The target is a DUF86 domain-containing protein from Bacilli.

Target sequence: MYFVNREKIEQTVVCLETALRQSKELTGDALTVSLAWERIGFLVIESIIDIGNSMIDGFIMRDPGSYEDIVMILEDERVIDASLATSLKRIVALRTQIVREFTTSSTAEIRNVLFEEETQLRRFPDAVRHYLETELGPVSAFLPNEE

Starting antibody Fv, numbered sequentially along each chain: VH: QVQLVQSGAEVKKPGSSVKVSCKASGYSIKYGIMHWVRQAPGQGLEWIGYIVLKRDAIEYNQKFKDKATITADESTNTAYMELSSLRSEDTAVYYCARPPGPKDYWGQGTLVTVSS VL: DIQMTQSPSTLSASVGDRVTITCSASSSLKGVHWYQQKPGKAPKLLIYTTSYLQSGVPARFSGSGSGTEFTLTISSLQPDDFATYYCHQAESLPLTFGQGTKVEVK

Predicted structure:
């Protein structure tokens, strides 16, 4: 029995797509652009993690031991292929830098990783949508309460 | 590599019970959904029920609610289905299976024959 | 309960024939799954969610349909394809299968 909030996952996927589109439209002075890239990096990383956790929970997948393990679980479950998994692991690895080591974080590194992995990262939204369309298991008549 | 291996064929008398096992390897039965399906001789496939061990959830086809009892043991990675008050019409091959999709796996089947 | 009705129940065909099996559901479905079963063997998934080919399944198998009407097609029947075929819905409890279509040698 699946407890998948498909609508909430789609909202997060759209958030991810929006952040990627906005990253190509950044303008302003060096400080403004730097802060915008940190925010875009945060949104991209947290969207990947949130989508992954929502799928793991809703489709009754194994529990993750780390953020990188979230991506490995999605690969094991064939939500994503190996090429996309490699890219997503590199991206989520930045989370420690943004969250715990924010006093020494590098906007250039965030930007460079997102730029280098963009081609693969753009495949993630449709990979998720495809899985949601094709995993037609029985679902609860009652969705989990929203928090 | 995922594999589901079921217990061997059984010959039972009417009124007795039988417990069919389904041992999984290559994944933990705590996760995912484990189904039981039967096929009477020369007949089609019938869904009996499923267990979701992570959620402590079991669902039965109403037809089998008073006939079948589905359980699982995480420590041995084994699912079970017990059939009670056996009658001749319970003669069938019983399968354990994972749900449809890219990860569809079936046990080899267990023939349960009920005859006097 | 969602009833799954297959047509025909038995089909005689020769190698090279185009084979079409129909599945009709009593209620609208998002998709159906197709299984192949040979005597003494467990069912084998061919097509999931109406039209997606399972890994390792030959390209001569295809599926289509929507709503209440779904079709399995074998474009050119091979000796390995003589078997019984079942459509299946897994979205509504109780889960149900079609009664089966036996494809046998003409």
């Amino acid at each position: 029995m699946y407890f998948v909030n498909r609508e909430k996952i789609e909202q997060t996927v759209v958030c991810l797509e929006t952040a990627l589109r906005q990253s190509k439209e950044l303008t302003g002075d060096a400080l403004t652009v730097s802060l915008a890239w940190e925010r875009i990096g945060f949104l991209v990383i947290e969207s990947i993690i949130d989508i992954g956790n929502s799928m793991i929970d809703g489709f009754i997948m194994r529990d993750p031991g780390s953020y990188e393990d979230i991506v490995m679980i999605l690969e094991d479950e064939r939500v994503i292929d190996a090429s996309l998994a490699t890219s997503l692991k590199r991206i989520v690895a930045l989370r420690t830098q943004i969250v715990r080591e924010f006093t020494t974080s590098s906007t250039a590194e965030i930007r460079n990783v997102l730029f280098e992995e963009e081609t693969q990262l753009r495949r993630f939204p449709d990979a998720v949508r495809h899985y949601l369309e094709t995993e037609l298991g029985p679902v609860s008549a009652f969705l989990p309460n929203e928090e | 590599q995922v594999q589901l291996v079921q217990s061997g064929a059984e010959v039972k008398k009417p009124g007795s019970s039988v417990k069919v096992s389904c041992k999984a390897s290559g994944y933990s039965i705590k996760y995912g959904i484990m189904h039981w399906v039967r096929q009477a001789p020369g007949q089609g496939l019938e869904w009996i029920g499923y267990i979701v061990l992570k959620r402590d959830a079991i669902e039965y086809n109403q037809k089998f609610k008073d006939k079948a009892t589905i359980t699982a043991d995480e420590s041995t990675n084994t699912a079970y289905m017990e059939l009670s008050s056996l009658r001749s019409e319970d003669t069938a091959v019983y399968y354990c299976a994972r749900p449809p999709g890219p990860k569809d796996y079936w046990g080899q089947g267990t023939l349960v024959t009920v005859s006097s | 309960d969602i009833q799954m009705t297959q047509s025909p129940s038995t089909l005689s065909a020769s190698v090279g024939d185009r084979v079409t099996i129909t599945c009709s559901a009593s209620s609208s479905l998002k998709g159906v799954h197709w299984y192949q079963q040979k005597p003494g063997k467990a069912p084998k998934l061919l097509i999931y969610t109406t039209s997606y080919l399972q890994s390792g399944v030959p390209a001569r198998f295809s599926g289509s349909g929507s709503g209440t009407e779904f079709t399995l097609t074998i474009s050119s029947l091979q000796p390995d394809d003589f078997a019984t075929y079942y459509c299946h819905q897994a979205e509504s409890l109780p889960l149900t299968f079609g009664q089966g279509t036996k494809v046998e040698v003409k």

All structures and outcomes here come from computation, and none has been measured in an experiment.

## Heavy 33 and light 52

What happens with heavy I33→F in CDR-H1 and light Y52→H in CDR-L2?

Predicted binding is about the same, so the starting design remains the current lead. Heavy I33 touches only target Y2, while phenylalanine also reaches target M1, I60 and P138. Light H52 rests on target H130 and T134, as the tyrosine does. The extra contacts bring the pair no net gain.

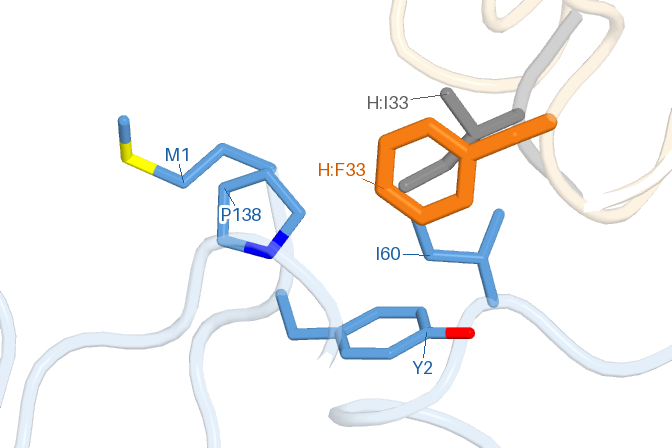
Heavy I33→F beside target M1, Y2, I60 and P138, with the old side chain gray, the new one orange and target residues blue. These views use one predicted model apiece and draw its polar contacts as dashes; the discussion ignores those that don't recur across predictions.

## Heavy 57 and 103

How does a candidate with heavy A57→G in CDR-H2 and heavy K103→A in CDR-H3 fare?

It is a poorer predicted binder and is dropped. In the current lead, heavy K103 forms a salt bridge with target E77, while heavy A57 only grazes target M1. Losing the charge pair is a plausible cause, but the candidate cannot be placed reliably on the target, so its contacts are unknown.

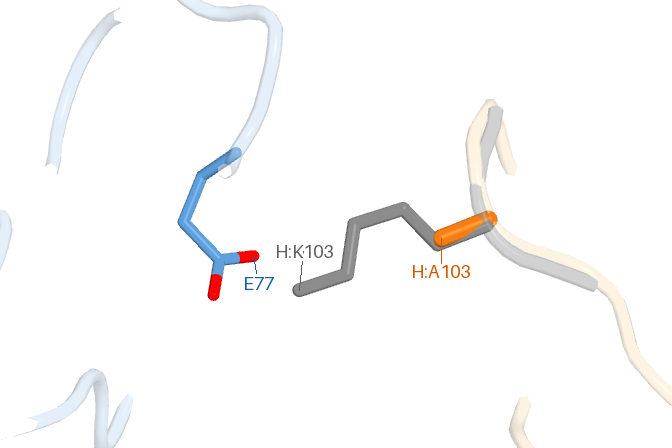
Heavy K103→A beside target E77.

## Heavy 100 and 102

What if CDR-H3 takes heavy P100→T and P102→R?

The modelled interaction gets stronger, and this candidate becomes the current lead. Like the proline, heavy R102 lies against target R78, but it also reaches target Y131 and hydrogen-bonds to target T134. Heavy 100 only brushes target E135 either way, while the backbone of heavy G101 gains a hydrogen bond to that glutamate. Arginine's long, polar side chain may help, as may a loop freed from two rigid prolines.

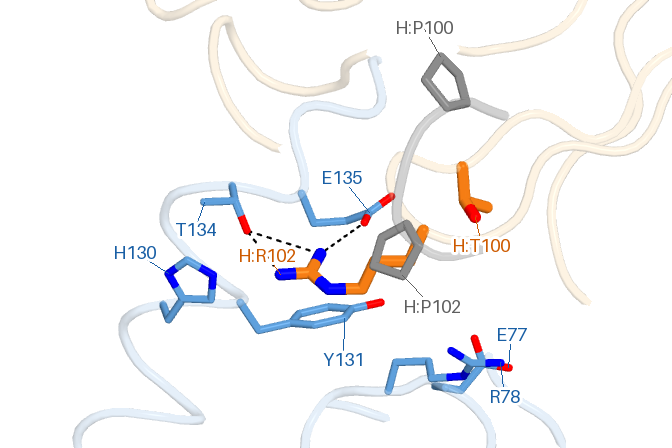
Heavy P102→R and P100→T among target E77, R78, H130, Y131, T134 and E135.

## Heavy 31 and 32

What comes of heavy Y31→A and G32→D, both in CDR-H1?

Predicted binding is much weaker, and neither mutation is kept. Heavy Y31 covers target M61 and R62, whereas alanine reaches only R62. Heavy D32 gives up glycine's backbone hydrogen bond with target I60 and sits near target E77, where the negative charges probably repel. The bond from heavy G101 to target E135 also disappears.

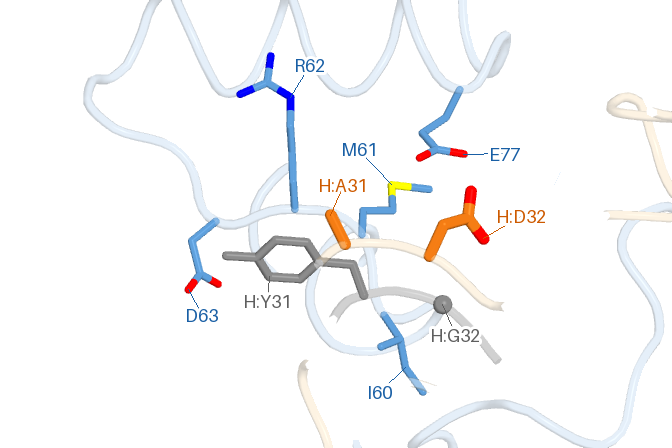
Heavy Y31→A and G32→D with target I60, M61, R62, D63 and E77.

## Heavy 55 and light 90

What is the effect of heavy R55→F in CDR-H2 with light A90→R in CDR-L3?

The pair is computed to be favorable and joins the current lead. Heavy 55 trades a hydrogen bond to the backbone of target D57 for packing against target M1 and I60, nonpolar residues that plausibly suit an aromatic ring. Light 90 stays at the fringe, near target G137 and P138. Elsewhere, heavy Y31, R102 and K103 gain packing, while the light chain loses some on target L136 and P138.

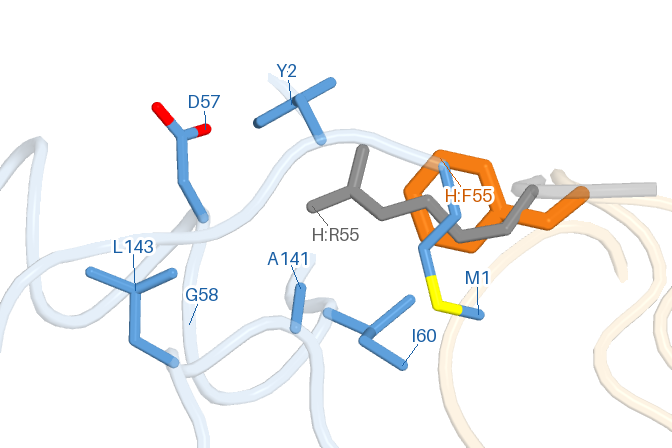
Heavy R55→F amid target residues including M1, D57, I60 and A141.

## Heavy 31 and light 48

Where do two aromatic swaps lead, heavy Y31→W in CDR-H1 and light Y48→F in the framework?

They give a much poorer predicted binder, which is set aside. Tryptophan keeps the contacts with target R62 and D63 but loses M61, while light 48 stays in marginal contact with target E135. The larger ring may fit less well, though these modest changes do not fully explain so large a drop.

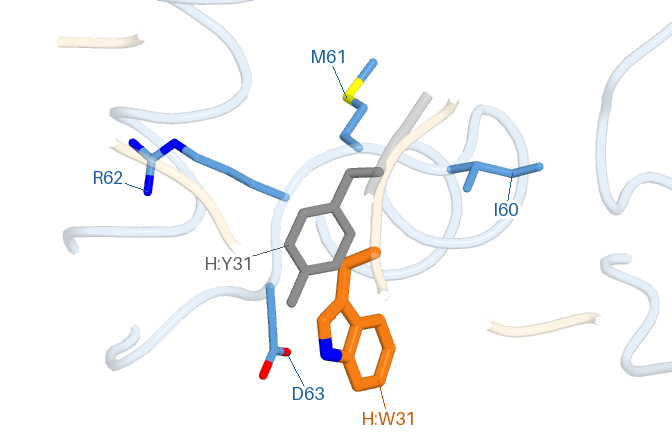
Heavy Y31→W next to target I60, M61, R62 and D63.

## Heavy 55 and light 92

How do heavy F55→I in CDR-H2 and light S92→Y in CDR-L3 compare with the current lead?

The modelled interaction gets weaker, so both are discarded. Isoleucine loses target M1 and only skims I60, suggesting that hydrophobicity without the ring's reach is not enough. Light S92 grazes target P138, but tyrosine finds no lasting partner. Renewed light-chain packing on target L136 and P138 does not compensate.

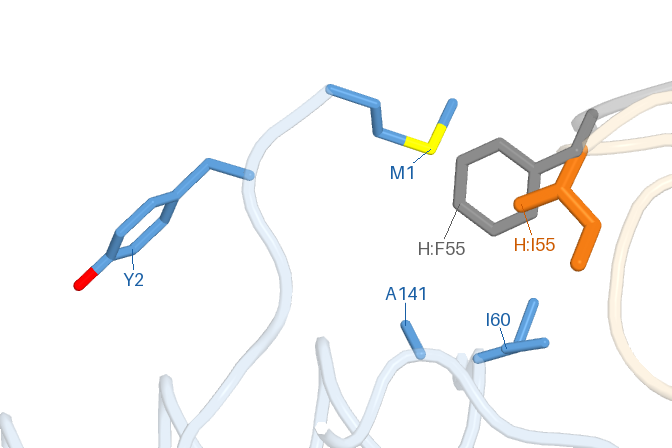
Heavy F55→I with target M1, Y2, I60 and A141.

## Heavy 31 and 55, light 92 and 93

What about heavy Y31→R in CDR-H1, heavy F55→N in CDR-H2, and light S92→A and L93→F in CDR-L3?

This set is computed to be strongly unfavorable, and the current lead stands. It replaces heavy Y31 on target M61 through D63, heavy F55 on target M1 and I60, and light L93 on target P138, which light S92 hardly reaches. Disrupted packing is a reasonable guess, but the modelled complex is too uncertain to confirm it.

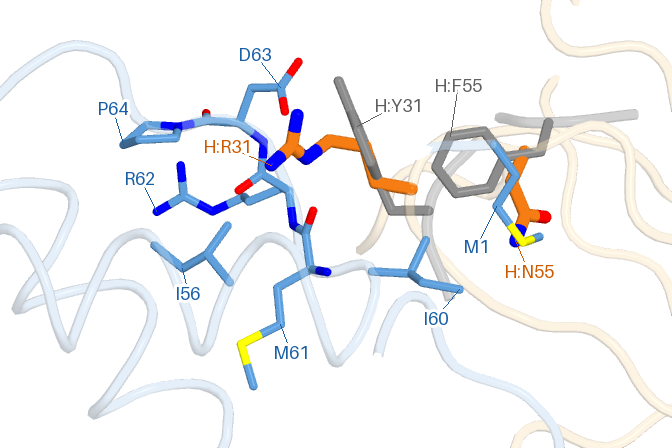
Heavy Y31→R and F55→N, overlaid on the current lead's pose, near target M1, I60, M61, R62 and D63.

## Heavy 102 and light 91

What follows from heavy R102→K in CDR-H3 and light E91→I in CDR-L3?

Predicted binding is far weaker, and the candidate is dropped. In the current lead, heavy R102 hydrogen-bonds with target R78, H130 and T134, rests against Y131 and forms a salt bridge with E135. Light E91 scarcely meets target P138. Lysine keeps the charge but lacks arginine's flat, branched end, so it may not sustain that network. No dependable structure emerges to check this.

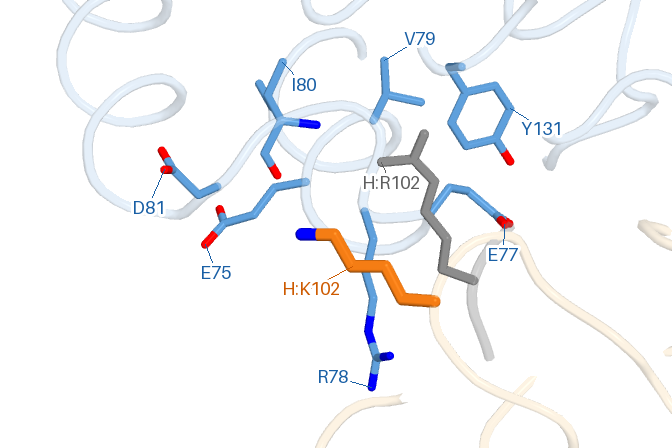
Heavy R102→K, superimposed on the current lead's pose, near target E77, R78, V79 and Y131.

## Heavy 31 and light 95

How does heavy Y31→R in CDR-H1 do alongside light L95→M in CDR-L3?

The result is a poorer predicted binder, and neither mutation carries forward. Arginine forms salt bridges with target D57 and D63 but leaves M61 and R62. Heavy G32 loses its backbone bond to target I60, and heavy K54 its salt bridge with target D63. Light 95 loses a faint contact with target P138. The new charge pairs apparently do not repay what is displaced.

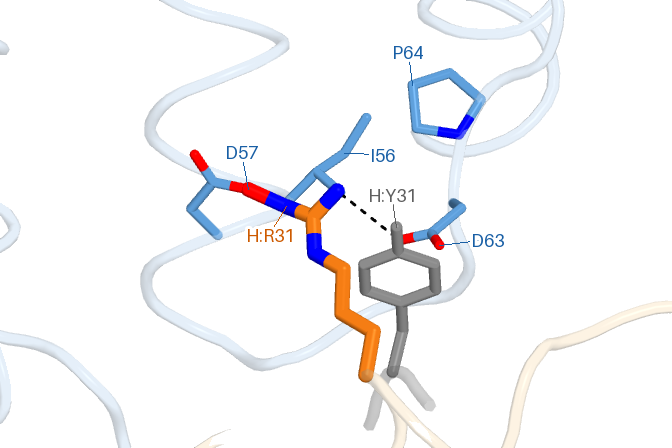
Heavy Y31→R with target I56, D57, D63 and P64, the earlier binder overlaid on the new pose.

## Heavy 54, 100, 102 and 103

What happens when heavy K54→Q in CDR-H2 accompanies heavy T100→L, R102→K and K103→S in CDR-H3?

The modelled interaction gets much weaker, leaving the current lead unchanged. Besides altering the heavy R102 network, the mutations replace heavy K54, paired with target D63; heavy T100, now hydrogen-bonded to target E77; and heavy K103, bonded to the backbone of target D76. Too many polar contacts probably go at once, although the candidate's placement is unresolved.

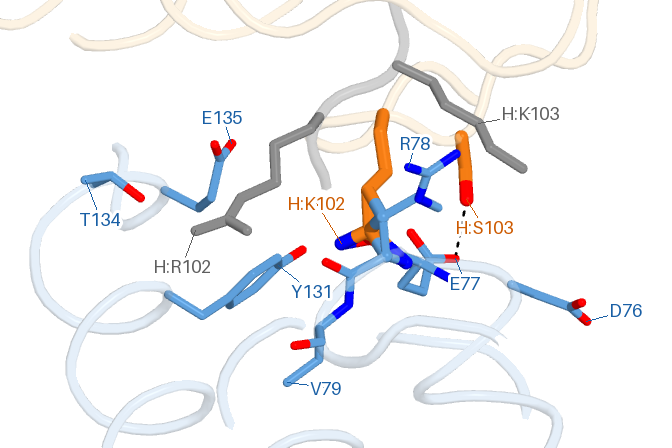
Heavy R102→K and K103→S near target D76, E77, R78, Y131, T134 and E135.

## Heavy 32, 50, 57 and 99

What comes of heavy G32→Y in CDR-H1, heavy Y50→L and A57→I in CDR-H2, and heavy P99→Q in CDR-H3?

Predicted binding is much stronger, and all four enter the current lead. Heavy Y32 retains the backbone bond with target I60, adds packing against M61, R62 and E77, and hydrogen-bonds to E77 and the R62 backbone. The site evidently has room for a side chain, and a neutral hydrogen-bond donor likely suits target E77 better than aspartate does.

Heavy I57 settles against target M1, which alanine only grazes. Heavy L50 keeps the contact with target V139, and heavy 99 has no stable target partner before or after. Heavy K103 gains a salt bridge with target D76 as heavy K54 loses its own with target D63. Heavy Y32 changes the contacts most, but the credit belongs to the set.

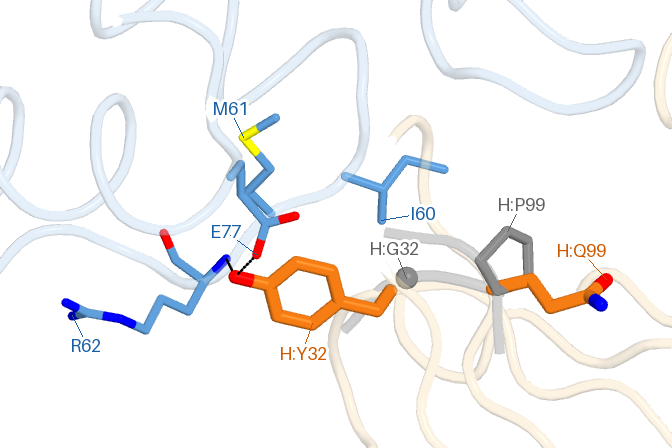
Heavy G32→Y and P99→Q with target I60, M61, R62 and E77.

## Heavy 98 and light 55

What do heavy R98→W in CDR-H3 and light S55→I in CDR-L2 bring?

The pair is computed to be highly unfavorable and is not kept. Heavy R98 forms a salt bridge with target E77, whereas tryptophan makes no persistent target contact. Light I55 presses on target R78 more than serine does, but heavy R102 and K103 lose their packing there. Both the missing charge and this rearrangement may contribute.

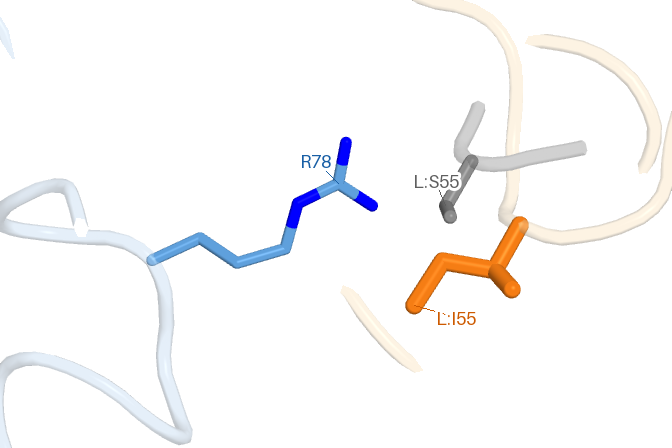
Light S55→I beside target R78.

## Heavy 31 and light 54

How does a candidate with heavy Y31→N in CDR-H1 and light Q54→W in CDR-L2 turn out?

It is a far poorer predicted binder and is rejected. Asparagine touches only target R62, giving up tyrosine's packing on M61 and D63 and its hydrogen bond to D63. Neighboring heavy Y32 loses its backbone bond with target I60. Light W54 leans on target R78 without glutamine's hydrogen bond, so either site could account for the decline.

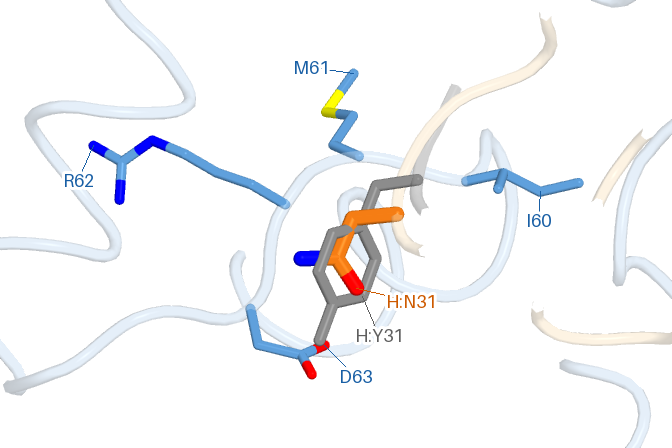
Heavy Y31→N next to target I60, M61, R62 and D63.

## The best design

Which candidate comes out on top?

It carries heavy G32→Y, Y50→L, R55→F, A57→I, P99→Q, P100→T and P102→R, plus light A90→R. Its interface is modelled with confidence, and its predicted binding is much stronger than the starting design's.

Final sequence: VH: QVQLVQSGAEVKKPGSSVKVSCKASGYSIKYYIMHWVRQAPGQGLEWIGLIVLKFDIIEYNQKFKDKATITADESTNTAYMELSSLRSEDTAVYYCARQTGRKDYWGQGTLVTVSS VL: DIQMTQSPSTLSASVGDRVTITCSASSSLKGVHWYQQKPGKAPKLLIYTTSYLQSGVPARFSGSGSGTEFTLTISSLQPDDFATYYCHQRESLPLTFGQGTKVEVK

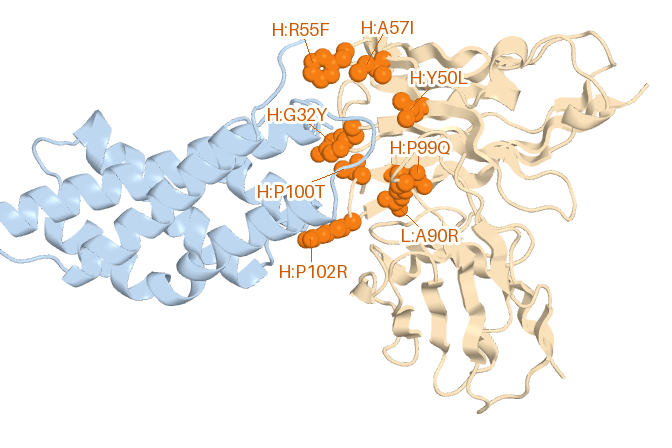
The whole final complex, with the target pale blue, the binder pale orange and side chains that differ from the start as orange spheres.

## The target's preferences

What does this target want from a binder?

The predictions favor tyrosines at heavy 31 and 32, packing and hydrogen-bonding along target I60 through D63. Around target M1 and I60 they favor nonpolar side chains, with phenylalanine at heavy 55 and isoleucine at heavy 57. In CDR-H3 they favor long, positive side chains: heavy R98 for target E77, heavy R102 for target E135 and its neighbors, and heavy K103 for target D76. Light T49, Y52 and Q54 add hydrogen bonds, and light L93 covers target P138.

The predictions disfavor candidates that replace heavy Y31, put an acid at heavy 32, remove the ring at heavy 55, swap heavy R102 for lysine, or strip the charge from heavy 98 or 103. Because every candidate combines mutations, these preferences for individual positions remain inferences.